The target is a phage gp6-like head-tail connector protein from Gammaproteobacteria.

Target sequence: MLTLEQIKQHCRLELDDTEEDELLQGYGRAARRMVETRTGRKLVRVELPVDAPPDAVGDYDYLRSLLPATAPENALPVTDDVTLAMKMLVAHWYRNREAVTDATATGSRALPLAFEALVGPYNWISL

Starting minibinder sequence: SYWDNLSPEEQREKTERMREHLSNILEAFEAIVEEVLQMPFSEKENILMYINILDELAKFMRKNARYLSPEQQKKLEELVEKTKEREKEVKAH

All structures and effects on binding described here were predicted by computer, and none was measured in a laboratory.

The first design made the change I25Y in the binder's first helix, and the predicted effect was negative. Ile25 had rested against the target's Ala117 and Leu118. Tyrosine kept both contacts and added a hydrogen bond to the target's Asp81, but the binder's His21 lost its own hydrogen bonds to Asp81 and the backbone of Ala117. The larger ring may have displaced a useful neighbour, so the starting sequence remained the parent.

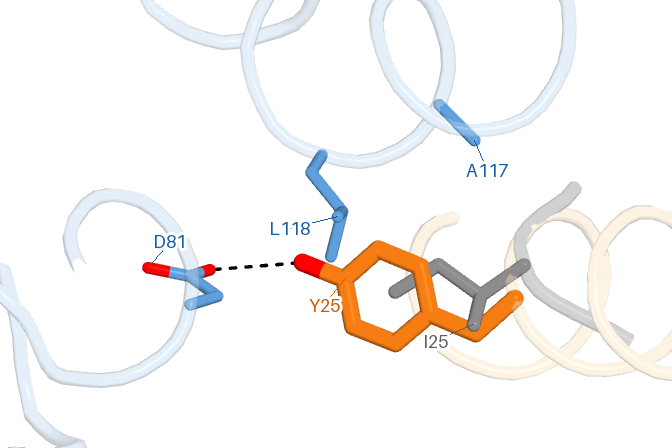
I25Y beside the target's Asp81, Ala117 and Leu118, with the old side chain in gray, the new one in orange and target residues in blue. In every panel, a dashed line is a polar contact in that particular model; the text follows the consensus of the predictions, so the two can differ.

H21K, one turn earlier in that helix, had a positive predicted effect. Histidine had hydrogen-bonded to the target's Asp81 and the backbone of Ala117. Lysine instead formed a salt bridge with Asp81 and a hydrogen bond to the target's Tyr122, while still lying against Leu118 and Pro121. It probably suited the site because its flexible carbon chain can cover nonpolar surface while delivering a positive charge to an aspartate. This design became the parent.

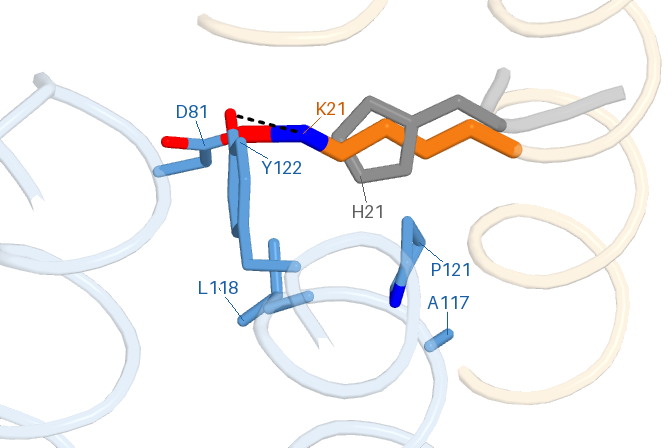
H21K among the target's Asp81, Ala117, Leu118, Pro121 and Tyr122.

For K21H/E45H, the predicted effect was strongly negative. Restoring histidine at binder position 21 gave up the salt bridge to the target's Asp81 and the bond to Tyr122. In the second helix, Glu45 had paired with the target's Arg12 and Arg95, whereas His45 only grazed Arg95. Charge pairing was thus lost at two sites, and their shares of the cost could not be separated.

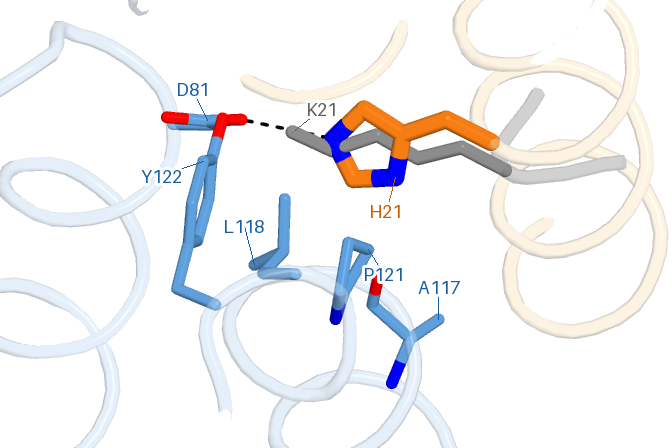
K21H with the target's Asp81, Ala117, Leu118, Pro121 and Tyr122.

Y2G/I25F produced a large negative effect in the prediction. Tyr2, in the binder's opening loop, had leaned on the target's Asp61, and glycine made no lasting contact. Phe25 kept isoleucine's partners on the target, Ala117 and Leu118, and also reached Ala114. As with tyrosine, an aromatic ring may have fitted this position poorly despite touching more, although the lost loop contact could also have mattered.

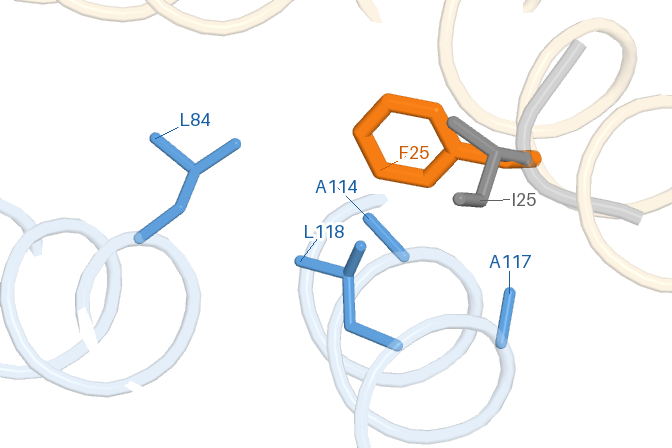
I25F near the target's Leu84, Ala114, Ala117 and Leu118.

The predicted effect of Y2H/I32M was positive. His2 sat against the target's Asp61 much as tyrosine had. In the first helix, Ile32 had touched only the target's Ala110, while the longer, unbranched methionine extended to Leu111 as well. Better coverage of this nonpolar patch is a plausible explanation, but neither change was tested alone. Both were carried forward in the new parent.

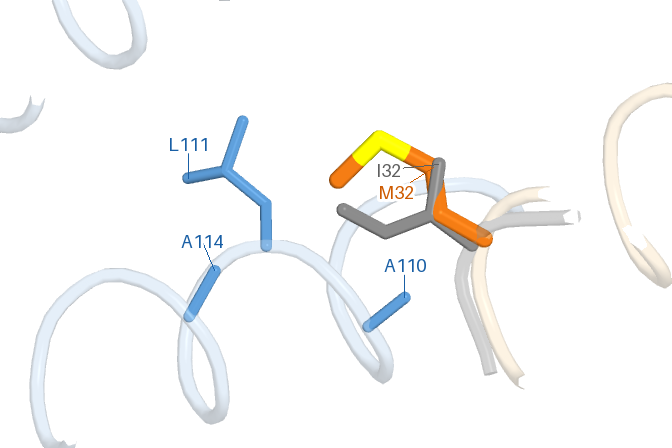
I32M with the target's Ala110, Leu111 and Ala114.

With H2Y/A31E, the predicted effect was neutral. Either ring at binder position 2 rested on the target's Asp61. Glu31, in the first helix, preserved alanine's contact with the target's Ala110 and added a salt bridge to Arg109. That arginine lies in a loop, where an ion pair may gain little over contact with water. The parent kept His2 and Ala31.

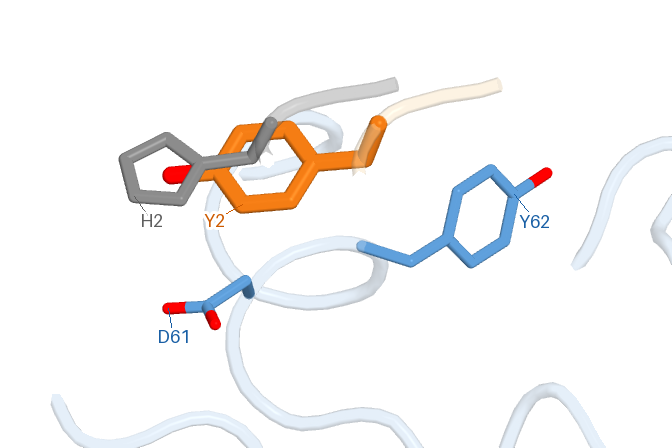
H2Y near the target's Asp61 and Tyr62, with the old binder laid onto the new pose.

I25S/E35Y had a strongly negative predicted effect. The small, polar Ser25 hardly reached the target, giving up isoleucine's packing on Ala117 and Leu118. Further along the binder's first helix, Glu35 had hydrogen-bonded to the backbone of the target's Ala110, and tyrosine merely lay against Ser108 and Ala110. A carboxylate is a good acceptor for backbone NH groups, so either the lost bond or the uncovered nonpolar surface could have been costly.

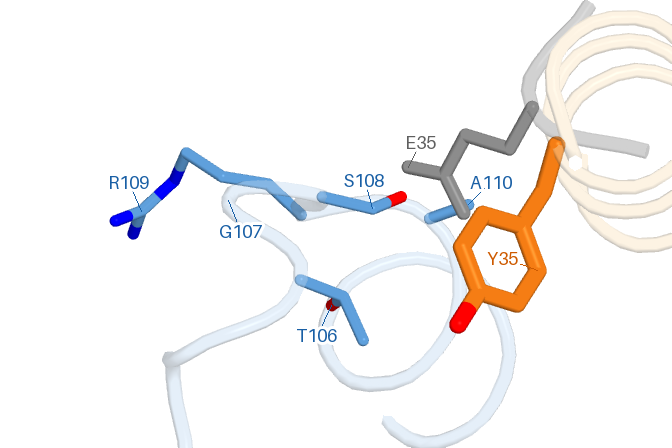
E35Y beside the target's stretch from Thr106 to Ala110.

M32W/E45D came out neutral in its predicted effect, and the parent stayed. Trp32 retained methionine's contacts with the target's Ala110 and Leu111 and added Met88 and Ala114, so there was room for a large ring here. Asp45, one carbon shorter than glutamate, lost the salt bridges to the target's Arg12 and Arg95. A gain may have offset a loss, or both changes may have mattered little.

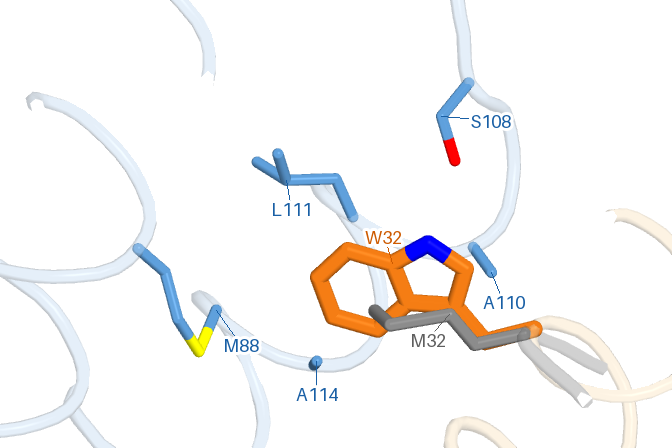
M32W among the target's Met88, Ser108, Ala110, Leu111 and Ala114.

Y50F/E56D, both in the second helix, likewise had no appreciable predicted effect. Without its hydroxyl, binder residue 50 lost a hydrogen bond to the target's His92 and rested on Ser108. Asp56 kept glutamate's contacts with the target's His10 and Leu84 and its salt bridge to Lys87, and added a hydrogen bond to His10. The shorter acid seemed an adequate substitute, but neither change was retained.

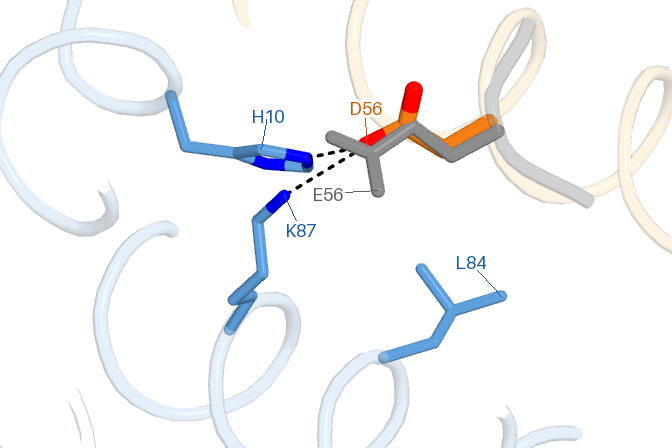
E56D with the target's His10, Leu84 and Lys87.

The prediction for I25A/L57A was negative. Ile25 had covered the target's Ala117 and Leu118, and Leu57, from the binder's second helix, had covered Leu84 and Leu118. The two alanines scarcely touched the target. Other binder residues picked up contacts, including Phe60 with Leu118, but these apparently could not replace two aliphatic side chains converging on one hydrophobic patch.

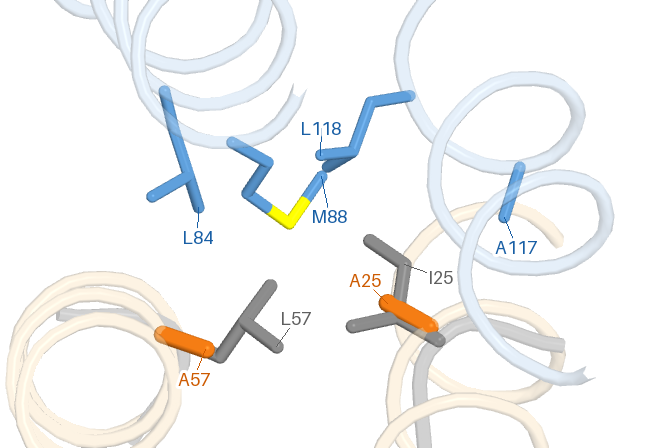
L57A and I25A facing the target's Leu84, Met88, Ala117 and Leu118.

E45D/N52D was neutral in the prediction. Glu45 had bridged the target's Arg12 and Arg95, and Asp45 held only Arg95. Meanwhile Asp52, replacing a second-helix asparagine that had only brushed the target, formed a salt bridge with Arg12. Each arginine still had an acidic partner, which may explain why dividing the job made little difference. The parent was unchanged.

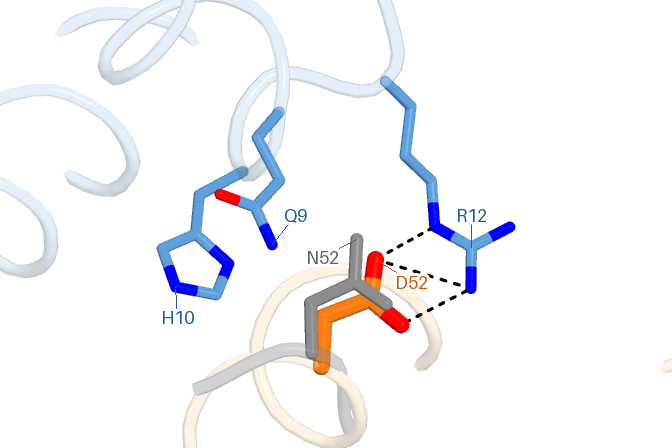
N52D near the target's Gln9, His10 and Arg12.

A negative predicted effect followed from A28P/L57V. Pro28 touched the target's Leu113 and Ala114 just as alanine had, but proline lacks a backbone NH and may have strained the binder's first helix. The shorter Val57 kept the target's Leu84 and no longer reached Leu118. Either helix strain or thinner packing could account for the result.

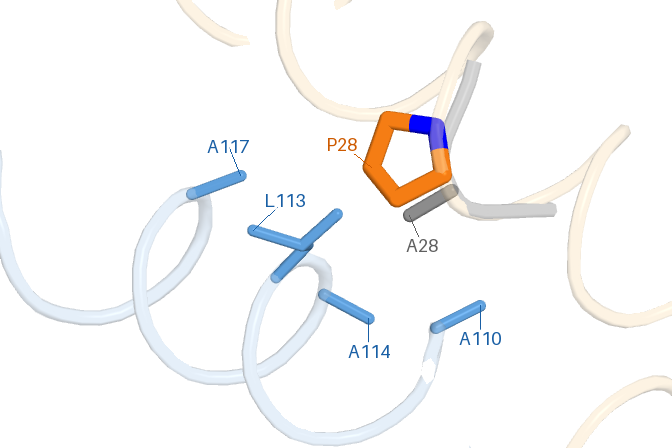
A28P against the target's Ala110, Leu113, Ala114 and Ala117.

For K14V/M49L, the predicted effect was negative too. Lys14, in the first helix, had formed a salt bridge with the target's Asp61, and valine found no stable partner. In the second helix, Met49 had lain against the target's Ala91, His92 and Arg95, while leucine missed His92. The binder's Glu45 and Leu48 also lost hold of the target's Arg12, so the branched leucine may have disturbed its surroundings, although its effect was not isolated.

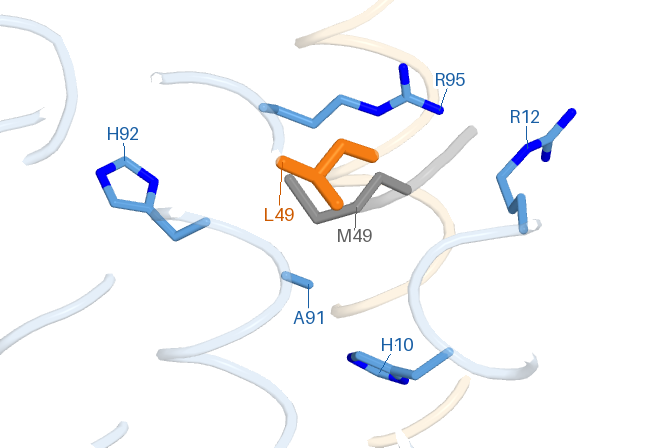
M49L among the target's His10, Arg12, Ala91, His92 and Arg95.

The single change E56I had a large negative predicted effect. Isoleucine still touched the target's His10 and Leu84 but could not reproduce glutamate's salt bridge with Lys87, and the binder's Glu45 lost its bridge to the target's Arg12. A stiff, nonpolar side chain that branches close to the backbone may have sat badly between the polar histidine and lysine.

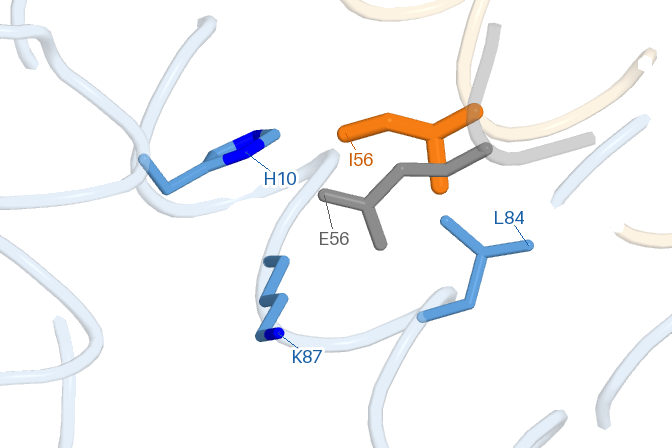
E56I with the target's His10, Leu84 and Lys87.

L48F/E56M gave a neutral predicted effect and was not carried forward. Phe48, in the second helix, lost leucine's contact with the target's Arg12. Met56 lay along the target's His10, Leu84 and Lys87, without the salt bridge. Since the same two ion pairs disappeared as with E56I, their loss alone was unlikely to explain that earlier drop. Shape may have mattered more, as methionine is flexible and unbranched near the backbone, like glutamate.

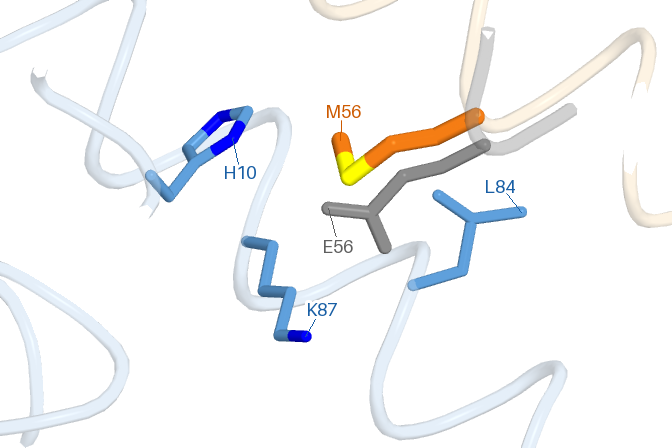
E56M with the target's His10, Leu84 and Lys87.

No real predicted effect emerged from K14Y. Tyrosine gave up the salt bridge from the binder's Lys14 to the target's Asp61 and made no steady contact in its place. This ion pair therefore appeared dispensable, which hinted that the cost of K14V/M49L came from the leucine or from valine's poorer fit to a helix. The parent kept lysine.

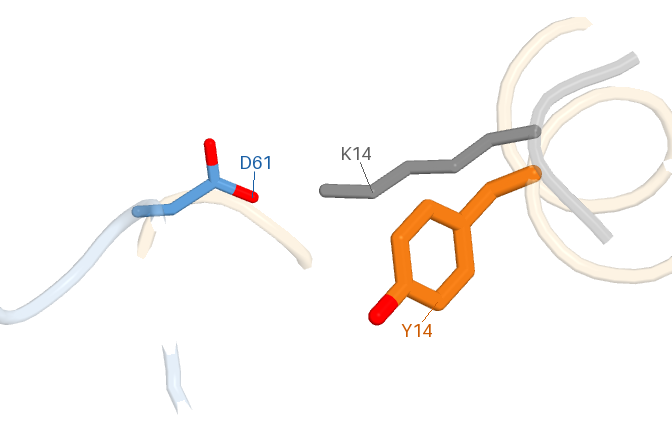
K14Y near the target's Asp61.

Y50E/I53N, in the second helix, had a positive predicted effect. Glu50 preserved tyrosine's hydrogen bond to the target's His92. Ile53 had simply packed against the target's His10 and Met88, whereas asparagine hydrogen-bonded to His10 and the backbone of Met88 while still packing on the latter. The binder's Asn52 also gained a hydrogen bond to the target's Arg12, as Glu45 and Leu48 let go of it. An amide can both donate and accept hydrogen bonds, which probably suited this partly polar site, though the credit belonged to the pair of changes. This design became the parent.

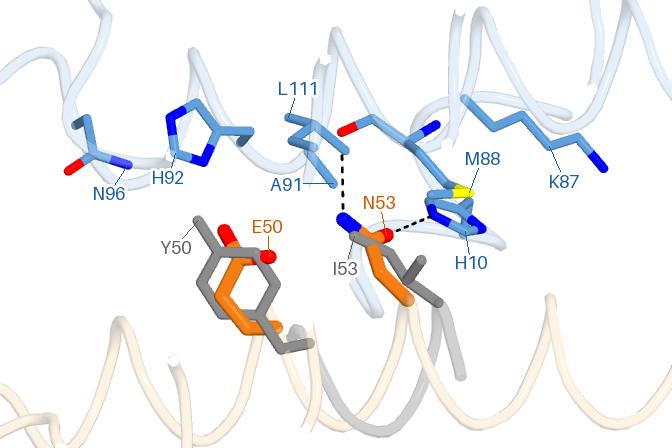
I53N and Y50E with nearby target residues, including His10, Met88 and His92.

The predicted effect of H2Y/K14F was negative. Tyr2 kept histidine's contact with the target's Asp61 and added a hydrogen bond, while Phe14 lost lysine's salt bridge to that residue and had no lasting target contact. Similar changes had been tolerated in earlier designs, so the contacts did not readily explain this result.

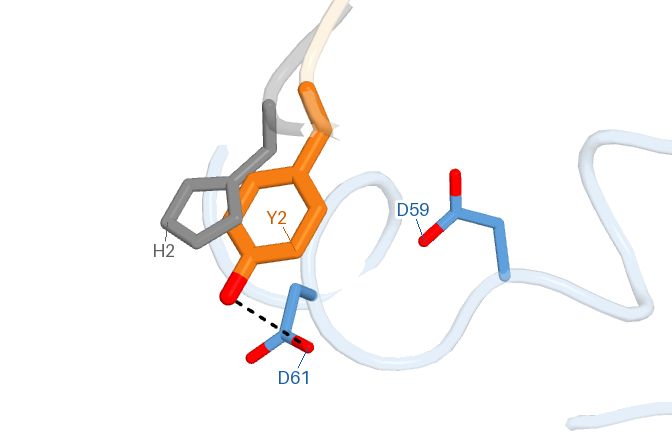
H2Y near the target's Asp59 and Asp61.

The best design overall was therefore the one produced by Y50E/I53N. It carried Y2H/H21K/I32M/Y50E/I53N relative to the start, and together these had a large positive predicted effect, with a confidently modelled interface.

Best design sequence: SHWDNLSPEEQREKTERMREKLSNILEAFEAMVEEVLQMPFSEKENILMEINNLDELAKFMRKNARYLSPEQQKKLEELVEKTKEREKEVKAH

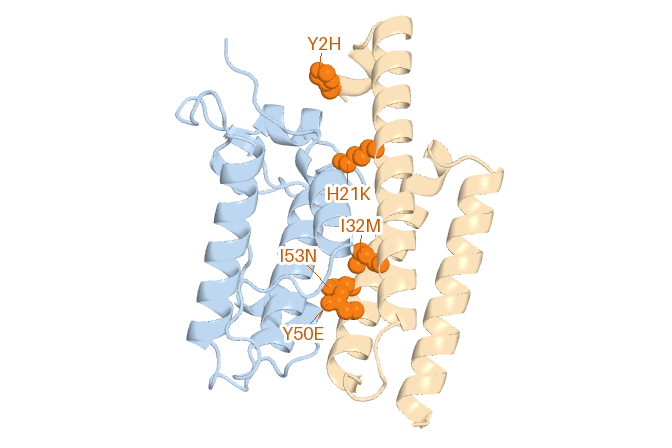
The whole final complex, with the target in pale blue, the binder in pale orange and side chains that differ from the start as orange spheres.

For this target, the predictions favored a hydrophobic centre supported by well-placed polar groups. The binder's Ile25 and Leu57 supplied medium-sized aliphatic side chains around the target's Leu118, with Ala28 against Leu113 and Ala114 and Phe60 against Asp80, Asp81 and Leu84. Binder position 32 took a long nonpolar residue near the target's Met88 and Ala110, and methionine was preferred at position 49, beside Ala91 and Arg95.

Among polar contacts, the clearest predicted preference was for lysine at binder position 21, pairing with the target's Asp81 and Tyr122. The best design also used Glu35 to engage the backbone of the target's Arg109 and Ala110, Glu50 to meet His92, Asn52 and Asn53 to bond with His10, Arg12 and Met88, and Lys63 to pair with Asp55 and Asp80. Position 56 accepted glutamate, aspartate or methionine, while salt bridges from positions 14, 31 and 45 appeared optional.

The predictions most directly disfavored tyrosine at binder position 25 and isoleucine at 56. On the weaker evidence of paired changes, they also argued against phenylalanine or small residues at 25, shorter side chains at 57, proline at 28, tyrosine at 35, histidine at 45 and leucine at 49.